Shaping a minibinder for the bacterial ribonuclease P protein

The protein component of bacterial ribonuclease P presents a mixed surface, with exposed hydrophobic side chains lying among lysines, arginines and polar backbone. A binder has to cover the greasy part while offering partners to the charged and polar groups that it takes away from water.

Target sequence: MSQRNTFPKKLRLHNTRAIREVFEHGVYQSLGPIGVKYKMAEAKSSRFSISVKKKVGNAPCRNQIKRFIREAVRQERMYLNHAFDICFFVTNPPKYKLESAKVRHQVRRLFNDLNLEPIK

Starting binder, 80 residues: NSEEEELREMREMQEAMEDMFMEILEDIKRDPDDEEDKEEKEKELEDLMEFLNKHHGEFSDNEYRMMMEMAKRLLEKLKQ

Predicted structure:
């Protein structure tokens, strides 16, 4: 049982203004049951935040989903060519069981899309 | 009913943002002895409190109270 259910400190999006900017002015994209909002970061490196609502499942279920997203980001962020502030959120129970490999694939596709087009 | 769907989506996004604000508070609470980030943590707490105060109407009274009280308690602890 992992006791670290958070990103490493340098990867955490913990700035109130930046989070507000992502939600108000960022671009929305759906990765199946995972919603994403993102915006070009002012910081030198990408930062990430995750929200999984209580109605999605019990604490072990929600922590597992967070772990899948964090692991996907950790493995794929080296492929980002630019710095982004990225907020992942799951607000409704997924229609199918989430698996780590599928979440990683979806995050990889997102990051590839981010690398191909400029974002204001 | 597209207006109802838009309103639900806006509410869900607001809730996600609030959850992320709570994560800021919980992360500061978890790491109380890290002197290297003390000034940055104080700034983050003050910015969050200012935001909550300025945008009070966007939160339920319970959510506002919970986040504000937690932020105040953490800020007092950091200033000891």
């Amino acid at each position: 049982m992992s006791q670290r259910n958070t990103f490493p400190k340098k990867l955490r999006l913990h700035n109130t203004r930046a989070i507000r900017e992502v939600f108000e002015h960022g671009v929305y994209q759906s990765l199946g049951p995972i919603g994403v909002k993102y915006k070009m970061a002012e910081a030198k490196s990408s930062r990430f935040s995750i929200s999984v609502k209580k109605k999605v499942g019990n604490a072990p279920c929600r922590n597992q989903i967070k772990r899948f997203i964090r692991e996907a980001v950790r493995q794929e962020r080296m492929y980002l060519n630019h710095a982004f502030d990225i907020c992942f959120f799951v607000t409704n129970p997924p229609k199918y069981k989430l698996e780590s490999a599928k979440v990683r694939h979806q995050v990889r596709r997102l990051f590839n899309d981010l690398n191909l087009e400029p974002i204001k | 009913n597209s207006e109802e769907e838009e309103l639900r989506e806006m509410r869900e996004m607001q809730e996600a943002m609030e959850d992320m604000f709570m994560e800021i508070l919980e992360d500061i609470k978890r790491d109380p002895d890290d002197e290297e980030d003390k000034e940055e943590k104080e700034k983050e707490l003050e910015d969050l409190m200012e935001f909550l105060n300025k945008h009070h109407g966007e939160f339920s009274d319970n959510e506002y109270r919970m986040m504000m009280e937690m932020a105040k308690r953490l800020l007092e602890k950091l200033k000891q």

Every structure and every effect on binding described here comes from calculation, with no experimental measurement behind it.

At the start, binder helix 1 lays M13, A16, M17 and M20 over a hydrophobic patch around target F23, while helix 2 reaches target T16 and R20. Replacements always refer to the binder, and each mutant is built on, and compared with, the best design so far.

The first mutant is F21M/F51Y. F21 in helix 1 packs against target T16 and I19, and F51 in helix 2 against target T16 and R20. Predicted affinity is about unchanged, and the starting design stays. Y51 keeps the ring's contacts, while M21 only grazes T16. Binder E44 gains hydrogen bonds to T16, which may offset the lost packing.

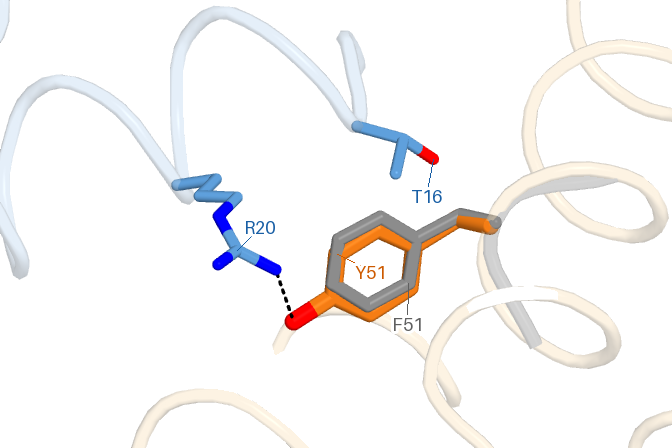
F51Y beside target T16 and R20, with the old side chain gray, the new one orange and target residues blue. The close-ups each come from a single predicted structure, whose polar contacts are dashed; the discussion ignores those that don't recur across predictions.

K43D/E44D changes neighbors in helix 2. K43 has no lasting target contact, and E44 only brushes target H14 and T16. The mutant is predicted to bind better and becomes the best design so far. D44 packs against target N15 and T16 and hydrogen-bonds to T16 and the backbone of T16 and R17. Its shorter side chain probably places the carboxylate well for the backbone NH groups near the start of this target helix. D43 makes no steady contact, but swapping a positive charge for a negative one could also help near a basic surface.

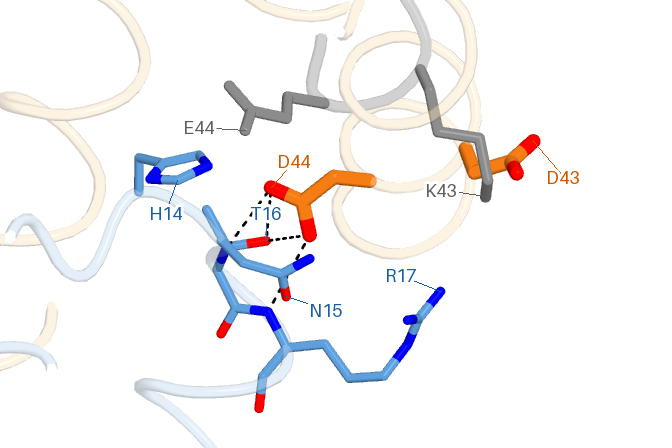
E44D and K43D with target H14, N15, T16 and R17.

In I24Q/D27I/E40S/D47E, the outgoing I24 packs against target H14, N15, T16 and I19, and E40 lightly touches H14 and N15. Binder D27 and D47 form salt bridges with target R4 and R17, respectively. Predicted affinity decreases sharply, and the mutant is dropped. Q24 hydrogen-bonds to target T16 and the H14 backbone but gives up the isoleucine's packing, S40 has no steady contact, and both salt bridges vanish. The new hydrogen bonds seem too little to repay these losses.

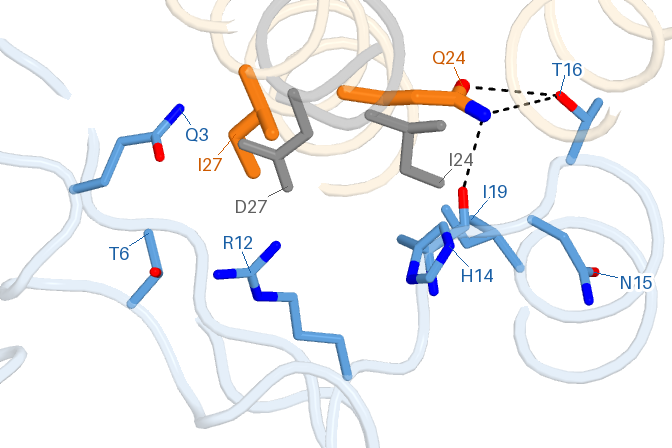
I24Q and D27I with target residues including R12, H14, N15, T16 and I19.

R30K/D37N alters R30 of helix 1, which rests against the like-charged target R4, and loop residue D37, which pairs with target K9. The calculation strongly disfavors the mutant, so it is set aside. No reliable binding position emerges, leaving no new contacts to read. Neutralizing D37 may cost a useful attraction, but the cause is uncertain.

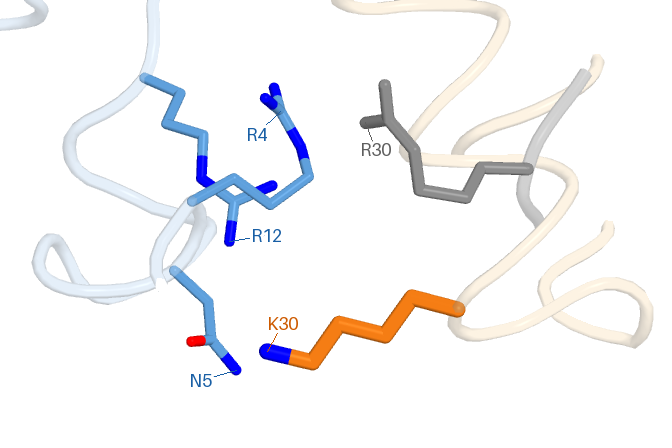
R30K near target R4, N5 and R12, with the mutant laid onto the earlier design's pose.

R30E/L48N reverses the charge beside target R4 and replaces L48, which packs on target T16 from helix 2. By the model, this mutant is much less likely to bind, and it is not kept. The binder sits differently, with N48 hydrogen-bonded to target N63 and E30 just reaching target K9. A polar side chain at 48 may undermine the original packing, though the charge reversal could also be responsible.

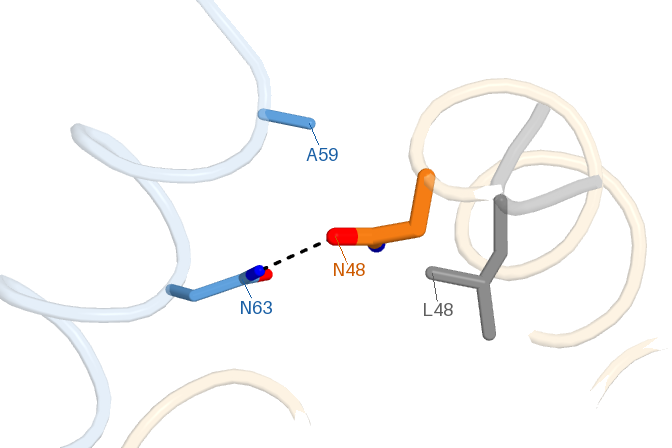
L48N with target A59 and N63, with the old binder laid onto the new pose.

I24L/D44E revisits I24, nestled against target H14, N15, T16 and I19, and D44, bonded to target T16 and R17. The predicted effect is strongly negative, so I24 and D44 remain. L24 packs only on H14. E44 bonds to N15 and the T16 backbone but misses R17. Both replacements preserve chemical class, which suggests that branching and length matter in this corner.

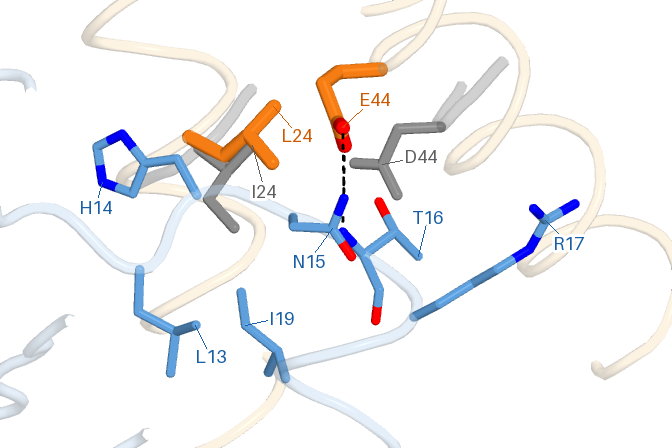
D44E and I24L with target H14, N15, T16, R17 and I19.

E9R/M13E/K54D replaces E9 in helix 1 and K54 in helix 2, neither in steady contact, along with M13, which packs on target F23, Y28, K37 and F89. Predicted affinity increases, and all three replacements are carried forward. E13 still packs on F23, K37 and F89 and adds a salt bridge to K37, while R9 takes over Y28. D54 has no steady contact yet. Glutamate plausibly suits the edge of the patch because its methylene groups cover rings while its tip meets a lysine, although its own share of the gain is unknown.

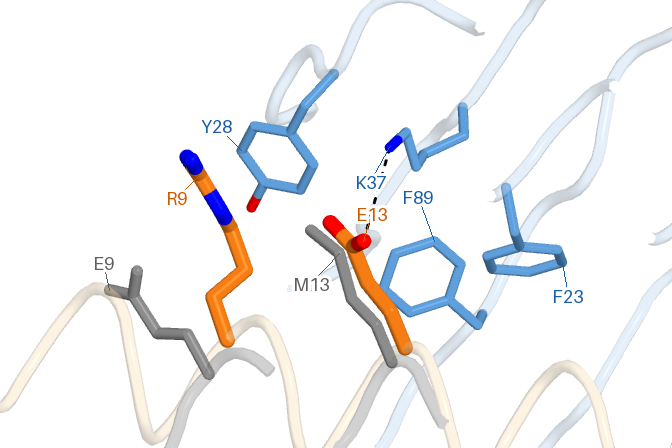
M13E and E9R with target F23, Y28, K37 and F89.

E18L/D47V removes two acids: E18, which does not engage the target, and D47, now only skimming target R17 and R20. The calculation shows no real preference, and the best design so far stands. L18 makes no steady contact, while V47 packs on target T16 and R17. Binder D43 gains a salt bridge to R17, but those to target R12 and K9 from binder D27 and D34 are lost, so the changes may cancel.

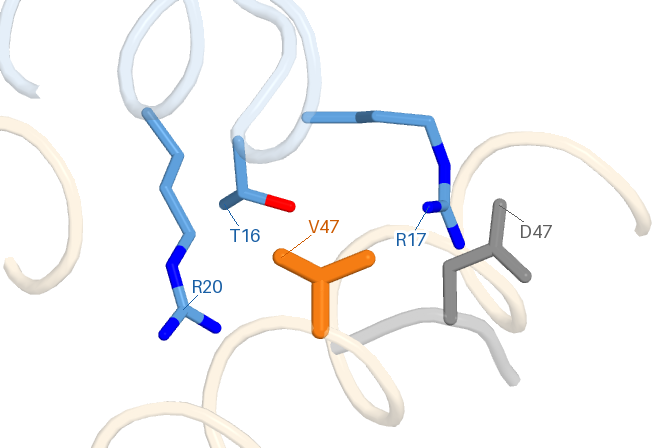
D47V with target T16, R17 and R20.

E23Y/F51W puts large rings in place of E23, in slight contact with target I50, and F51, which lies against target R20. The mutant is predicted to bind far worse and is discarded. The binder shifts, leaving Y23 without a steady partner and W51 against target N58, A59 and P60. Binder D44 loses its bond to the target R17 backbone. The extra bulk may not fit the original arrangement.

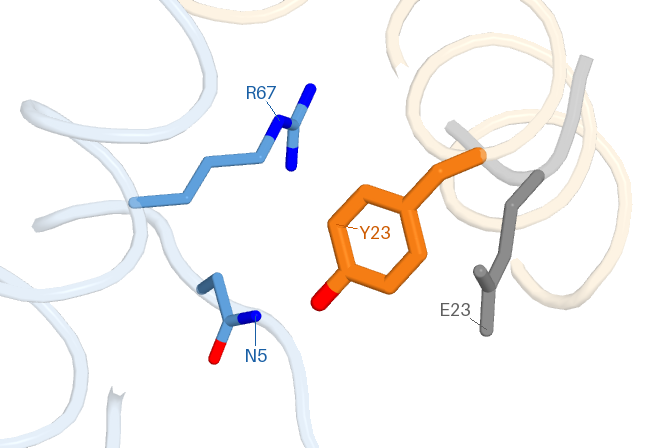
E23Y with target N5 and R67, with the old binder laid onto the new pose.

E18L/E40Q/D47V/F51Y combines earlier replacements with a change to E40, which now hydrogen-bonds to target H14 and N15. E18 is out of contact, D47 skims target R17 and R20, and F51 packs on R20. The calculation favors this mutant, making it the best design so far. V47 packs on T16 and R17, Y51 stays on R20, Q40 only grazes N15, and L18 remains free. Binder E23 gains a salt bridge to target K66 and D27 a hydrogen bond to H14, while bridges to target K9 and R12 disappear. E18L/D47V was neutral without the other two, so the gain may depend on the combination. The contacts single out no cause.

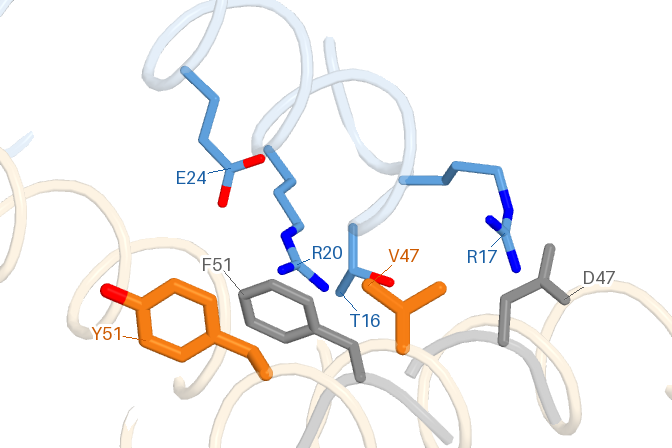
D47V and F51Y with target T16, R17, R20 and E24.

E15D/M17A/F21M trims helix 1, where E15 brushes target K53, M17 packs on target R20 and F23, and F21 on target T16, I19 and R20. Predicted binding is much the same, and the replacements are not adopted. D15 and M21 keep their predecessors' contacts, and A17 still touches F23. These positions appear to tolerate smaller side chains.

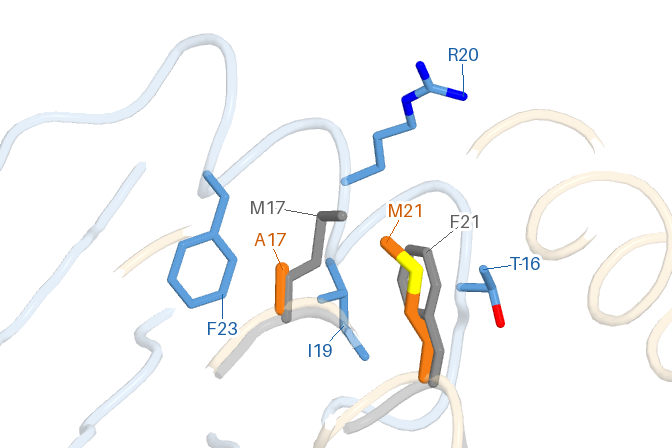
F21M and M17A with target T16, I19, R20 and F23.

S2M/R9Q/E12D/E15D works along the start of helix 1. S2 is out of contact, R9 lies on target Y28, E12 packs on target T91 and bonds to N92, and E15 brushes target K53. The predicted effect is neutral, so nothing is carried forward. Q9 still covers Y28, D12 bonds to T91 instead of N92, and M2 and D15 alter no contacts. Position 9 apparently does not need a positive charge.

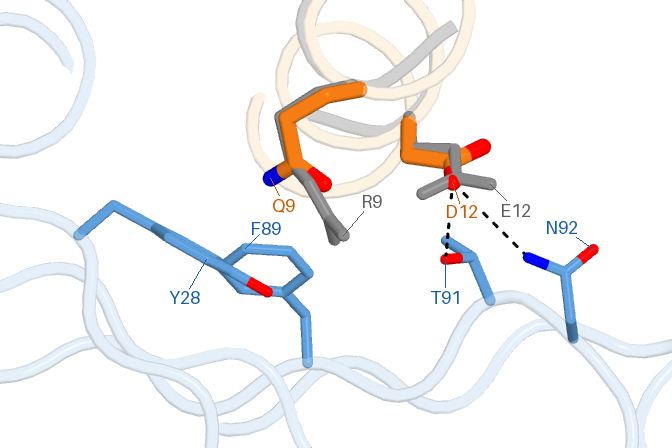
E12D and R9Q with target Y28, F89, T91 and N92.

E13I/F21S/E23Y/Y51W replaces E13 and E23, paired with target K37 and K66, and the rings of F21, on target T16, I19 and R20, and Y51, on R20. Predicted affinity falls steeply, and the mutant is rejected. The model cannot place the binder with confidence. Lost salt bridges and lost packing at 21 are plausible causes, as is the return of Y23 with W51.

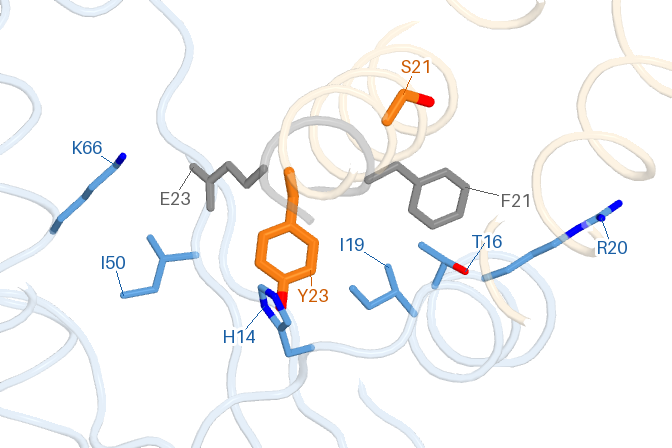
E23Y and F21S with target T16, I19, R20, I50 and K66, with the mutant laid onto the earlier design's pose.

L48M/H56R changes helix 2 residues that make no steady target contact in the current design. The mutant is about as likely to bind, by the model, and is not retained. Neither new side chain engages the target, which probably explains the indifference, although binder E36 regains a salt bridge to target K9.

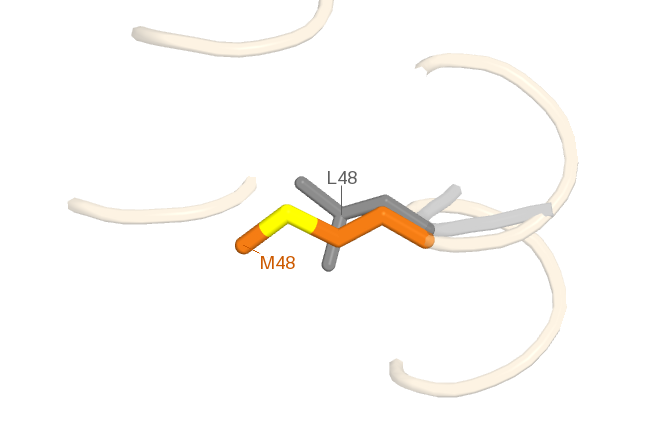
L48M, with no target residue close enough to be drawn.

R9W/M20V/R30T replaces R9, on target Y28, R30, barely reaching target Q3, and M20, which lies among target I19, F23, S49, I50, S51 and C87. The mutant is strongly disfavored by the calculation and goes no further. W9 keeps Y28 and T30 has no steady contact, but V20 reaches only I19. The likeliest explanation is that short, branched valine leaves empty the hollow that methionine fills.

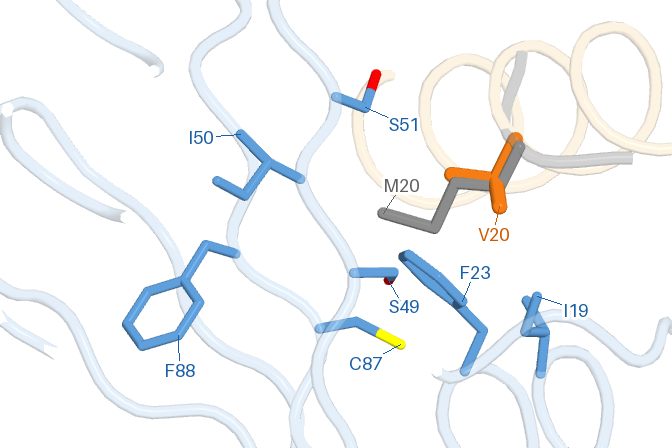
M20V with target I19, F23, S49, I50, S51 and C87.

In R9F/D27P/V47F, the old R9 packs on target Y28, D27 hydrogen-bonds to target H14, and V47 packs on target T16 and R17. The predicted effect is large and negative, leaving the best design so far in place. The binder shifts: F9 holds Y28, P27 loses H14, and F47 touches only T16. Binder D54 also loses a salt bridge it had formed with target R20. Proline may distort helix 1, and phenylalanine may crowd position 47.

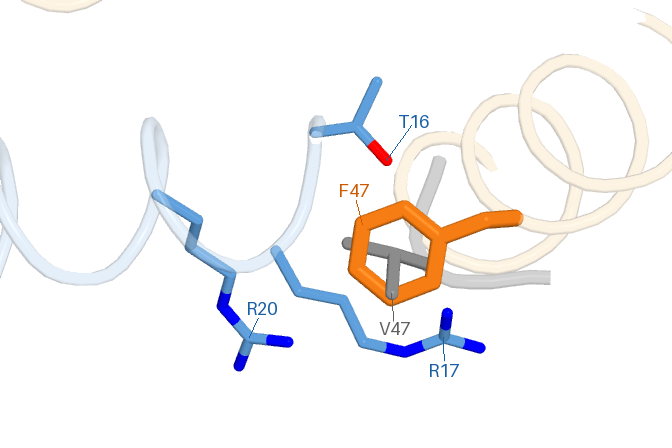
V47F with target T16, R17 and R20.

The best design overall carries E9R/M13E/E18L/E40Q/K43D/E44D/D47V/F51Y/K54D. It is predicted to bind far better than the start, with a confidently modelled interface.

Final binder: NSEEEELRRMREEQEAMLDMFMEILEDIKRDPDDEEDKEQKEDDLEVLMEYLNDHHGEFSDNEYRMMMEMAKRLLEKLKQ

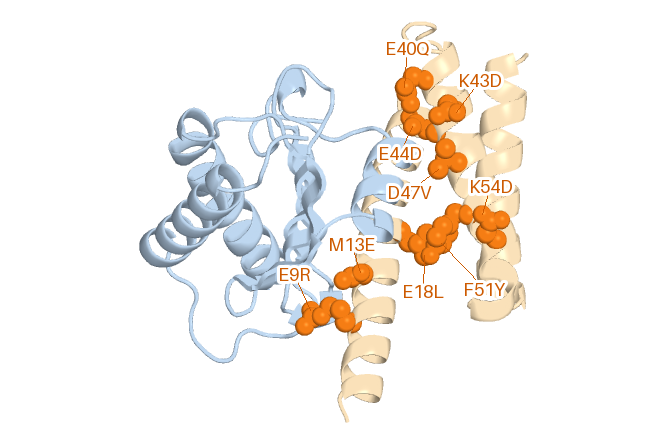
The whole final complex, with the target pale blue, the binder pale orange and side chains that differ from the start as orange spheres.

For this target, the predictions favor a hydrophobic center on binder helix 1: long, flexible M20 reaching the target's strands, A16 over target F23 and F89, phenylalanine or methionine at 21, and isoleucine at 24. On helix 2 they favor a short acid at 44 to meet the target backbone at T16 and R17, a modest side chain such as valine at 47, and phenylalanine or tyrosine at 51 against target R20. Around this center, binder acids E13, E23, D43 and D54 pair with target K37, K66, R17 and R20, and D27 bonds to H14. Binder positions 9, 12, 15 and 17 allow some variation.

The predictions argue against shortening M20, reshaping I24, lengthening D44, putting proline or isoleucine at 27, and combining bulky rings at 23 and 51. Every mutant that replaces R30 also fares badly, for reasons its contacts leave unclear. Because all these replacements came in groups, each warning applies most firmly to the combinations tried.